The target was a phosphodiesterase from Streptosporangiales.

Target sequence: MRKTRAVSTDWRQEIERSGYYPGLVIDAVASALGDESAEAFVVHHEATFDPAMEMRRHITVLLLTATRLIVCHTDDHPADEPGGRPHASTTTDANQLGNIQSVALTRVVSDPANYAPGTLPSEAVLTIGLSVNWGSMANIDLEPASCSDDSCELDHGYTGAITAEPLTVRVSQAADGAESVANLLHFTSALSAATGR

Starting nanobody, numbered sequentially along the chain: QVQLVETGGGLVQAGGSLRLSCAASGSTSSINAMGWFRQAPGKEREFVATIGRSGVFTYYADSVKGRFTISRDNGKNMVYLQMHSLKPEDTAIYYCAANGGTYTPIESYYEYWGQGTQVTVSS

The two are predicted to dock like this:
């Protein structure tokens, strides 16, 4: 079994270690954090290959402070037009701890019949329910409204629904290492304690 | 570079109280979490308590919950462990530890360690 090495000394160093637009990501997180201390954090990055053999990466940063949960997600995007330049977008949400609706942890355990207490799960999935009214994590699906009366000249506008999407972070020992799973478990414990969830 | 120095250890009768102190010096702005670990003779070092930079987030080993309280004074770069209702099984060398990342019970996350202070609880 591979031994877990210590996590980096702070969230800036962990973002630098990812190598994924670290300056951009650090600036975004620092702006949202302001003068507060990050008490706990998760830096989770993934890499995928597209059909053009370009490496595409995503990074999610979670920071827990005495007052807020800060979420920063950064994505690559291909150029908008042929011959244009690719771009990245970074979205930062700062959520008061009182606005956190739920904190859910799913633990995936191998060979449950032989489970020993305290065993690190093979995967952990953190799911966070946030309030829709704060303008983050909401999906809006709209379709044109219709009228059954052929003589109707009114613009009926749109009908649709607004749904809240939970924030989800999945880590596994196989893909991310045992230390990443252990860190997510502890971060979740800290967040749950801070929110009463 | 961070240096940690523990004080306040000693001999105390069972049921007694003791307060450990840990002074941090050097590059202390890089410290987030500070904590206490202990090692009894012939045993592996074990987690006792940890505290985050704000002082709001604390976490305790089950064996000390309700008896030990961790606190910190960032103005003095000090961390304290107030111990009450001490038992002979609390006898150990107590180490102060620090890291720049998340507060955690996991020993491997701590980069800086003091030399330790002996606590002996007589029956």
């Amino acid at each position: 079994m591979r031994k877990t090495r210590a996590v980096s000394t702070d969230w800036r160093q962990e973002i630098e270690r990812s190598g994924y637009y670290p300056g951009l990501v650090i600036d975004a997180v620092a702006s949202a954090l302001g003068d507060e201390s990050a008490e706990a954090f998760v830096v989770h990055h993934e890499a995928t290959f597209d059909p053009a053999m370009e490496m595409r990466r995503h990074i999610t940063v979670l920071l827990l402070t005495a007052t807020r949960l800060i979420v920063c997600h950064t994505d690559d995007h291909p150029a908008d037009e042929p011959g244009g330049r690719p771009h990245a977008s970074t979205t930062t949400d700062a959520n008061q701890l009182g606005n956190i609706q739920s904190v859910a942890l799913t633990r995936v355990v191998s060979d449950p019949a032989n489970y020993a207490p305290g065993t690190l799960p093979s995967e952990a999935v953190l799911t966070i329910g946030l309030s829709v009214n704060w303008g983050s994590m909401a999906n809006i699906d709209l379709e044109p409204a219709s009228c059954s009366d052929d003589s109707c000249e009114l613009d009926h506008g749109y009908t649709g629904a607004i749904t809240a999407e939970p924030l989800t972070v999945r880590v596994s020992q196989a893909a991310d290492g045992a230390e990443s799973v252990a860190n997510l478990l502890h971060f979740t414990s800290a967040l749950s304690a801070a929110t009463g969830r | 570079q961070v240096q940690l120095v523990e004080t306040g250890g000693g001999l105390v009768q069972a049921g007694g109280s003791l307060r450990l102190s840990c002074a941090a010096s050097g590059s202390t702005s890089s410290i987030n979490a500070m904590g206490w670990f202990r090692q009894a003779p012939g045993k592996e070092r074990e987690f006792v308590a940890t505290i985050g930079r704000s002082g709001v987030f604390t976490y305790y080993a089950d064996s000390v919950k309700g008896r030990f309280t961790i606190s910190r004074d960032n103005g003095k770069n000090m961390v304290y462990l107030q111990m009450h209702s001490l038992k002979p099984e609390d006898t150990a060398i107590y180490y102060c530890a620090a890291n720049g990342g998340t507060y955690t019970p996991i020993e491997s996350y701590y980069e800086y360690w003091g030399q330790g202070t002996q606590v002996t609880v007589s029956s």

Every structure and binding outcome here was computed, and none was measured.

The first step was F57H. In the nanobody's CDR2, Phe57 lay against the target's Glu39, Leu64, Thr65, Ala66 and Ala194. The variant ranked far worse than the starting design, which remained the current lead. No reliable bound arrangement emerged. Histidine is smaller and more polar than phenylalanine, so it was probably a poor match for this largely nonpolar patch.

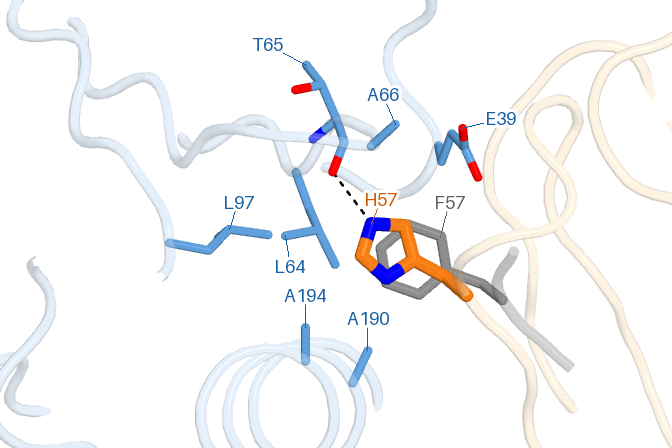
F57H near the target's Glu39, Leu64, Thr65 and Ala66, with the old side chain in gray, the new one in orange and target residues in blue. Throughout, dashed lines are the polar contacts of just the one model drawn; some don't hold up in repeat predictions, and the text doesn't count them.

Next came N32V in CDR1, where Asn32 had hydrogen bonded to the backbone of the target's Ala38 and Glu39. This change was computed to be favorable and gave a new lead. Val32 rested against Glu39 without those bonds, and the binder's Thr102 lost its contact with the target's Ala40. A polar group must shed water to bond at an interface, so a compact nonpolar contact may have been the better bargain.

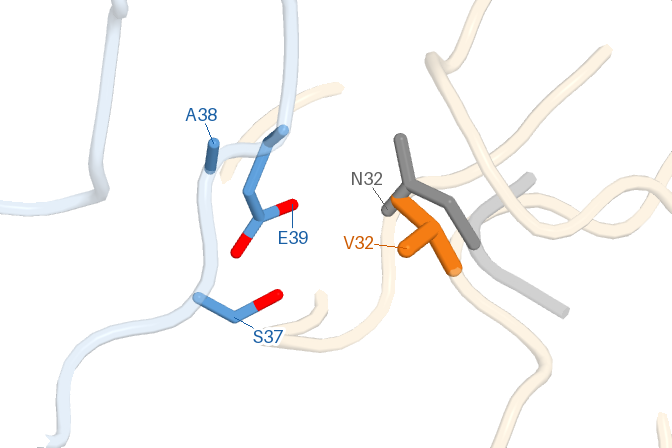
N32V beside the target's Ser37, Ala38 and Glu39.

G101Q added a side chain in CDR3, at a glycine whose backbone had hydrogen bonded to the backbone of the target's Thr9. It was predicted to be severely damaging and was dropped. The complex could no longer be modelled with confidence. Glycine fits tight spaces and adopts backbone angles that other residues resist, and either property could have mattered here.

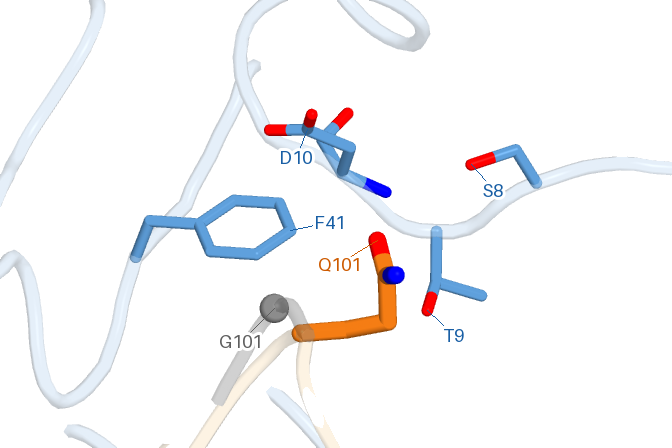
G101Q with the target's Ser8, Thr9, Asp10 and Phe41.

The following step, S108M, replaced a CDR3 serine that hydrogen bonded to the target's Glu179. The variant was predicted to bind worse than the current lead, so serine stayed. Met108 touched both Val7 and Glu179 on the target, but the hydrogen bond was gone. The added nonpolar contact apparently did not make up for leaving the carboxylate without its hydroxyl partner.

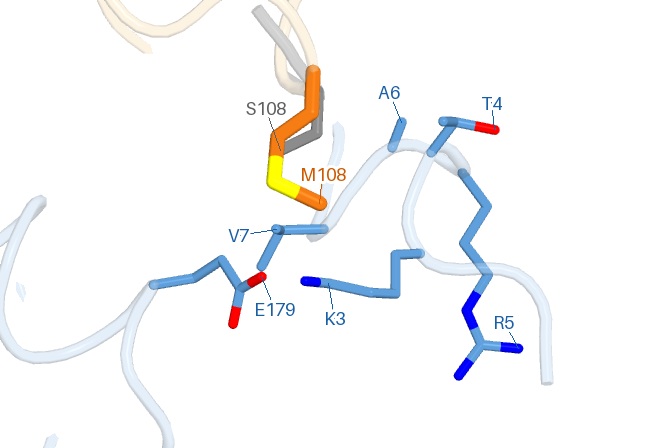
S108M near the target's Val7 and Glu179.

V32Y and F57L were then tried together. The binder's Val32 had touched the target's Glu39, while Phe57 covered the patch around Leu64. The pair ranked far below the current lead and was discarded, with no convincing placement on the target. Tyrosine may have been too bulky for one site, or leucine a poor substitute for a flat ring at the other. This step could not separate the two effects.

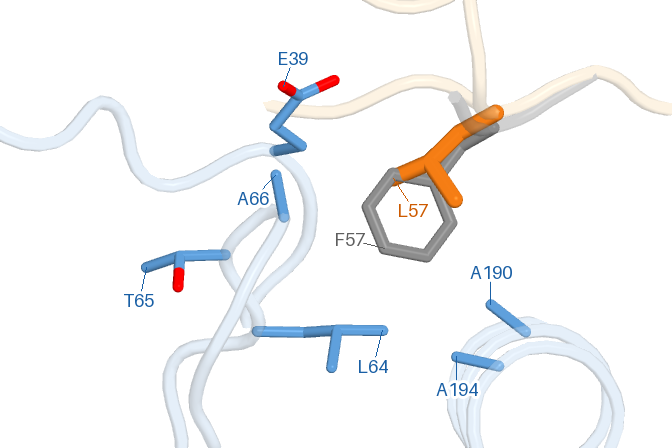
F57L, with the variant laid onto the earlier design's pose, near the target's Glu39, Leu64, Thr65 and Ala66.

Another step combined V32S with E111D, altering the valine beside the target's Glu39 and a CDR3 glutamate that lay against the target's Thr9. The combination was computed to be highly unfavorable, and the lead was unchanged. Neither new residue kept a consistent contact with the target. Serine offers less nonpolar surface than valine and aspartate has a shorter reach than glutamate, so either could have loosened the fit.

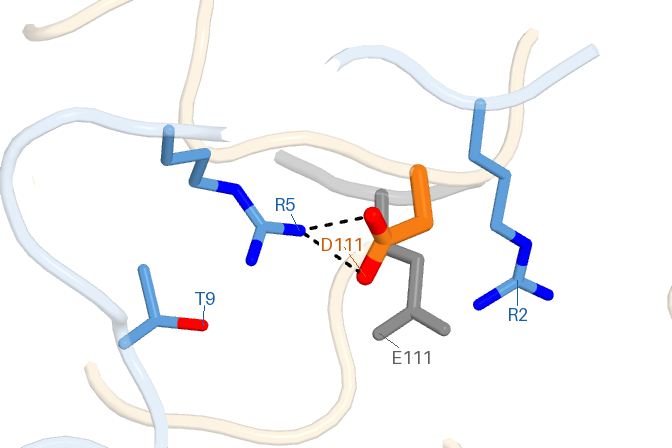
E111D with the target's Arg2, Arg5 and Thr9.

T102S and Y103F trimmed neighboring CDR3 residues. In the current lead, Thr102 hydrogen bonded to the backbone of the target's Glu39 and touched Phe41. Tyr103 used its own backbone to bond with Glu39 and His186, and lay against Ala40, His186 and Ala190. The double variant ranked better and took over as the lead.

Ser102 kept the Phe41 contact but not the hydrogen bond. Phe103 kept both backbone bonds and its contacts with His186 and Ala190, suggesting that the tyrosine hydroxyl was dispensable. The contacts did not explain the gain, and neither change could be credited alone.

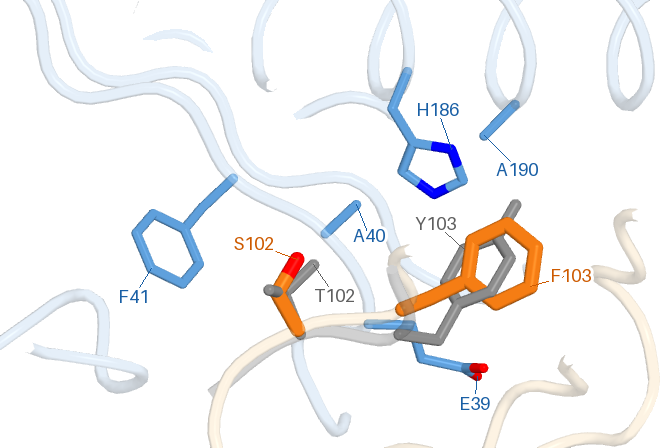
Y103F and T102S among the target's Glu39, Ala40, Phe41, His186 and Ala190.

One position further along CDR3, T104L replaced a threonine that only grazed the target's His186. The change was predicted to be advantageous and was carried forward. Leu104 reached the target's Ala40, His186 and Phe187, probably filling a nonpolar space that the shorter, more polar threonine had left open.

The surrounding contacts shifted too. The binder's Tyr59 gained a hydrogen bond to His186 and a contact with Ser189. Phe103 picked up Ala40 but gave up both its bond and its contact with His186, and Phe57 lost touch with Ala194.

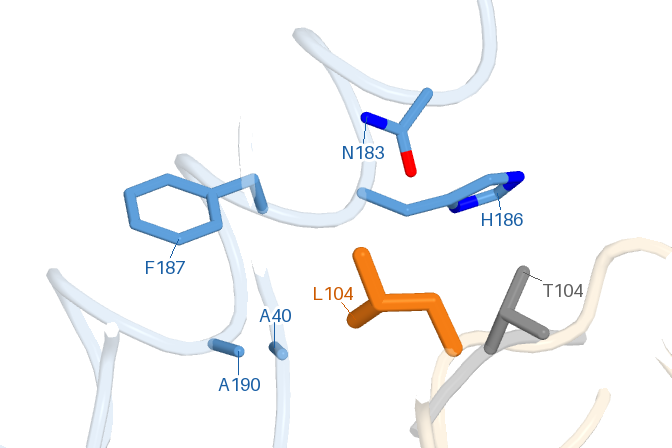
T104L with the target's Ala40, Asn183, His186 and Phe187.

Y109S removed the ring from a CDR3 tyrosine that both leaned on the target's Asn183 and hydrogen bonded to it. Compared with the current lead, this variant was predicted to bind far worse, and it was set aside. Its position on the target became uncertain. Serine still has a hydroxyl, but it likely could neither span the distance to Asn183 nor replace the ring's surface.

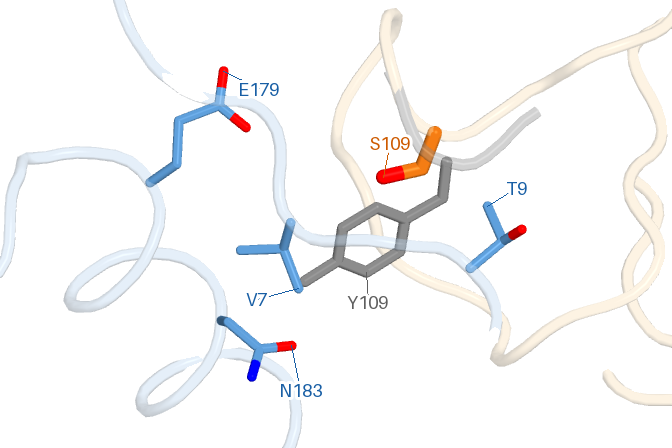
Y109S near the target's Val7, Thr9, Glu179 and Asn183.

Back in CDR2, S54G changed a serine that hydrogen bonded to the target's Glu39 through both its backbone and its side chain. The result ranked much worse, so Ser54 was retained. No dependable complex was predicted. Glycine could in principle keep the backbone bond, but losing the hydroxyl and making the loop more flexible may have undone the grip on the carboxylate.

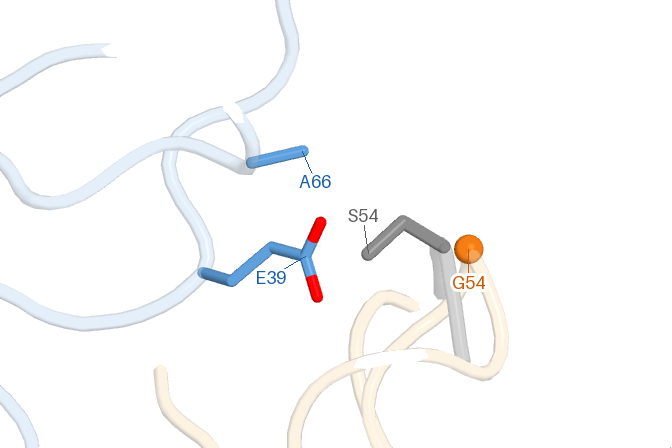
S54G, with the variant laid onto the earlier design's pose, beside the target's Glu39 and Ala66.

The next step paired F103Y with E111F. The binder's Phe103 shared a backbone hydrogen bond with the target's Glu39 and touched Glu39, Ala40 and Ala190, while Glu111 now lay against the target's Ser8. Together the changes were predicted to be very damaging, and neither was kept. The nanobody had no well-defined placement. Tyr103 had been compatible with earlier leads, which cast some suspicion on the bulky Phe111, although the hydroxyl might also have fitted less well once Leu104 was present.

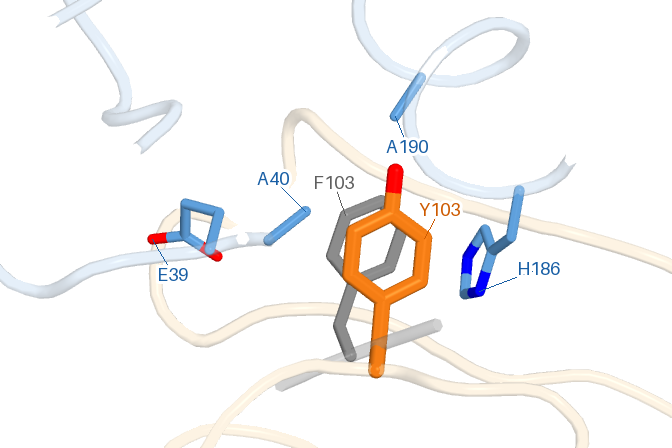
F103Y with the target's Glu39, Ala40, His186 and Ala190.

F103N, made on its own, put a small amide in place of that same ring against the target's Glu39, Ala40 and Ala190. It was computed to be strongly unfavorable, and the current lead stood. The prediction did not settle on a trustworthy complex. Both phenylalanine and tyrosine had served here in leading designs, so the site probably needed a broad aromatic surface over the two alanines.

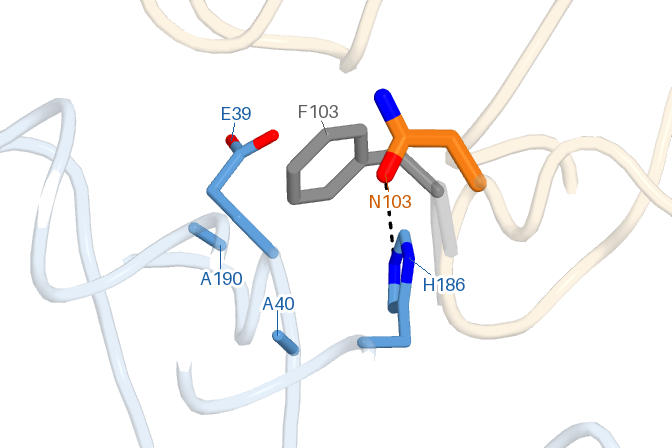
F103N near the target's Glu39, Ala40, His186 and Ala190.

S102A took the hydroxyl off the binder's Ser102, which sat against the target's Phe41. This variant ranked far behind the current lead and was not adopted. It yielded no credible binding geometry. The contacts offered little explanation, since Ser102 had shown no hydrogen bond to the target. Threonine and serine had both been accommodated, so a hydroxyl may have helped to hold CDR3 in shape.

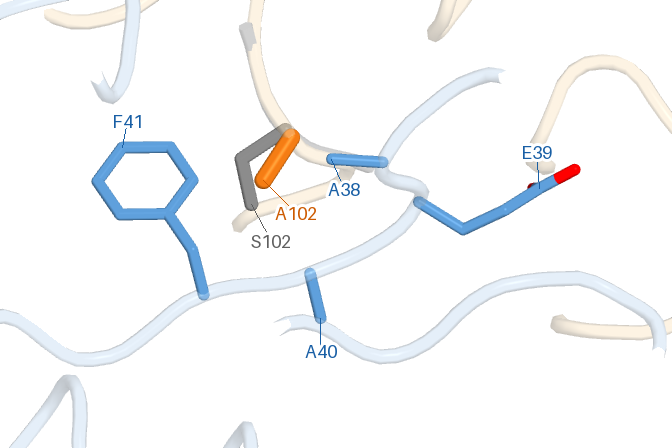
S102A with the target's Ala38, Glu39, Ala40 and Phe41.

G52H and E111Y introduced rings into two loops at once. Gly52 in CDR2 had only brushed the target's Glu39, and Glu111 in CDR3 had touched the target's Ser8. Predicted binding was much worse, leaving the lead as it was. Where the nanobody sat could not be established. Histidine might have crowded the loop around Glu39, or tyrosine might have been ill suited to the polar stretch around Ser8.

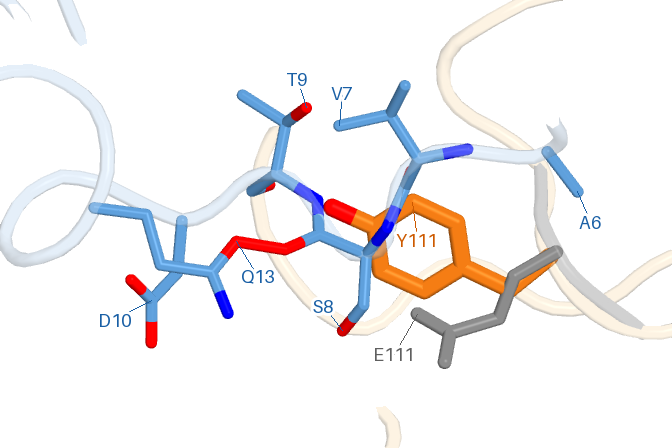
E111Y, with the variant laid onto the earlier design's pose, near the target's Val7, Ser8, Thr9 and Asp10.

R53K was then combined with S102G. The binder's Arg53 lay against the target's Ser37 and hydrogen bonded to it, while its backbone bonded to Glu39. Ser102 touched the target's Phe41. The pair was computed to be very unfavorable and was rejected.

Lys53 kept only the backbone bond, and Gly102 made just glancing contact with Glu39 and Phe41. Elsewhere Phe57 regained the target's Ala194, but Tyr59 lost its bond to His186 and its contact with Ser189, and Leu104 lost Ala40. Giving up either the arginine's guanidinium group or the serine's hydroxyl may have shifted the whole binder.

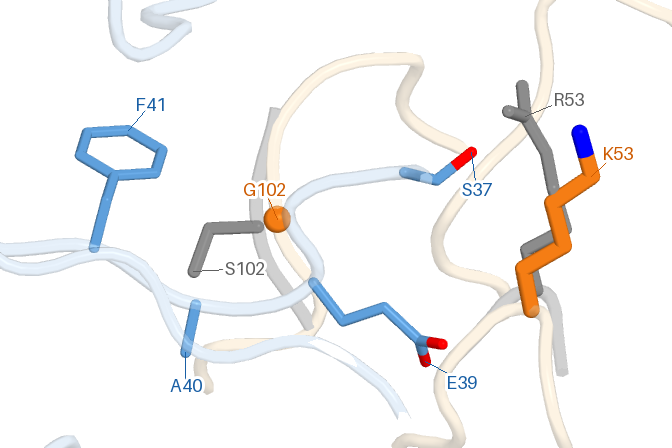
R53K and S102G among the target's Ser37, Glu39, Ala40 and Phe41.

F57R and E111L came as another pair. The binder's Phe57 had covered the target's Glu39, Leu64, Thr65 and Ala66, and Glu111 had met Ser8. The variant ranked far worse than the current lead, produced no reliable complex and was left behind. Although arginine can pair with glutamate, placing its charge beside Leu64 and Ala66 may have been costly. A contribution from Leu111 could not be excluded.

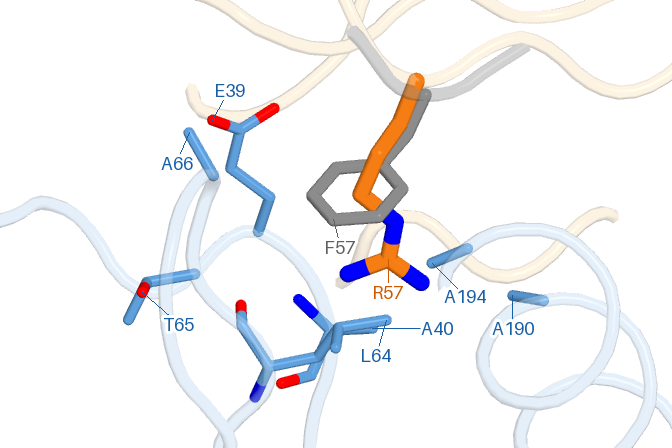
F57R, with the variant laid onto the earlier design's pose, near the target's Glu39, Leu64, Thr65 and Ala66.

F57I exchanged the ring on that same target patch, from Glu39 to Ala66, for a branched nonpolar side chain. The change was predicted to be severely damaging, so Phe57 stayed. The binding arrangement was again unresolved. Taken with the histidine result, this suggested that neither greasiness nor a ring was enough, and that the site favored a large, flat, nonpolar face.

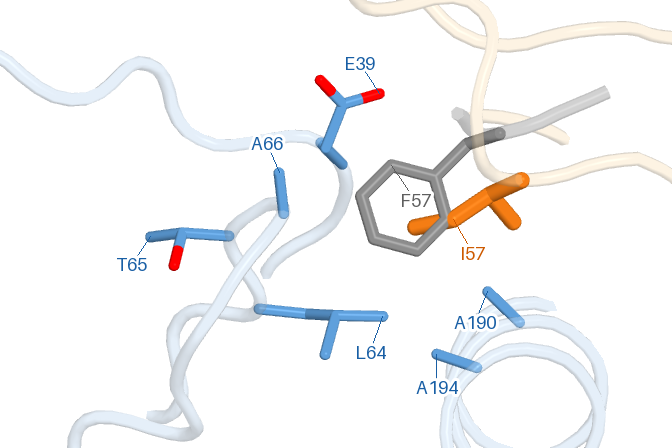
F57I with the target's Glu39, Leu64, Thr65 and Ala66.

The best design overall carried N32V, T102S, Y103F and T104L. It ranked far better than the starting nanobody, and its interface was predicted with confidence.

Final sequence: QVQLVETGGGLVQAGGSLRLSCAASGSTSSIVAMGWFRQAPGKEREFVATIGRSGVFTYYADSVKGRFTISRDNGKNMVYLQMHSLKPEDTAIYYCAANGGSFLPIESYYEYWGQGTQVTVSS

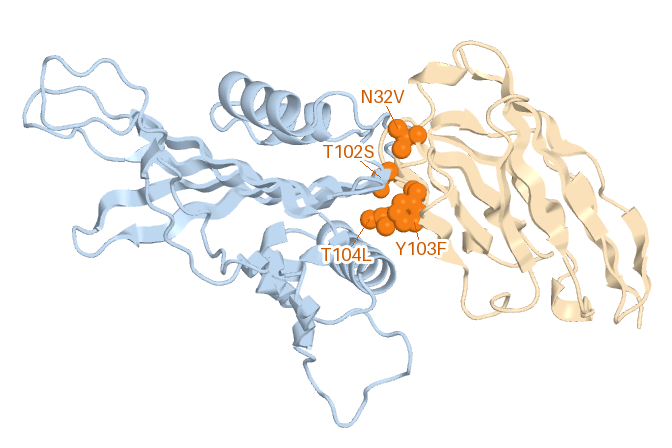
The whole final complex, with the target in pale blue, the binder in pale orange and the side chains that differ from the start as orange spheres.

For this target, the predictions favored a binder that surrounded Glu39 and covered the helix from Glu179 to Ala190. Around the target's Glu39, they favored a compact nonpolar residue at binder position 32, a serine hydroxyl at 54 and backbone hydrogen bonds from 53, 54 and 103. The patch at the target's Leu64 was best served by phenylalanine at 57. An aromatic ring at 103 and leucine at 104 covered the nonpolar surface between the target's Ala40 and the helix, with a small hydroxyl-bearing residue at 102 beside Phe41.

Along the helix, the favored design had Tyr59 bonding to the target's His186, Tyr109 to Asn183 and Ser108 to Glu179, while Pro105 and Ile106 added nonpolar contact. The predictions argued against replacing the ring at 57, shrinking the rings at 103 or 109, removing the hydroxyls at 54, 102 or 108, or putting a bulky residue in place of Gly101. They also leaned toward keeping the binder's Gly52, Arg53 and Glu111, though less firmly, because those were only ever changed alongside another residue.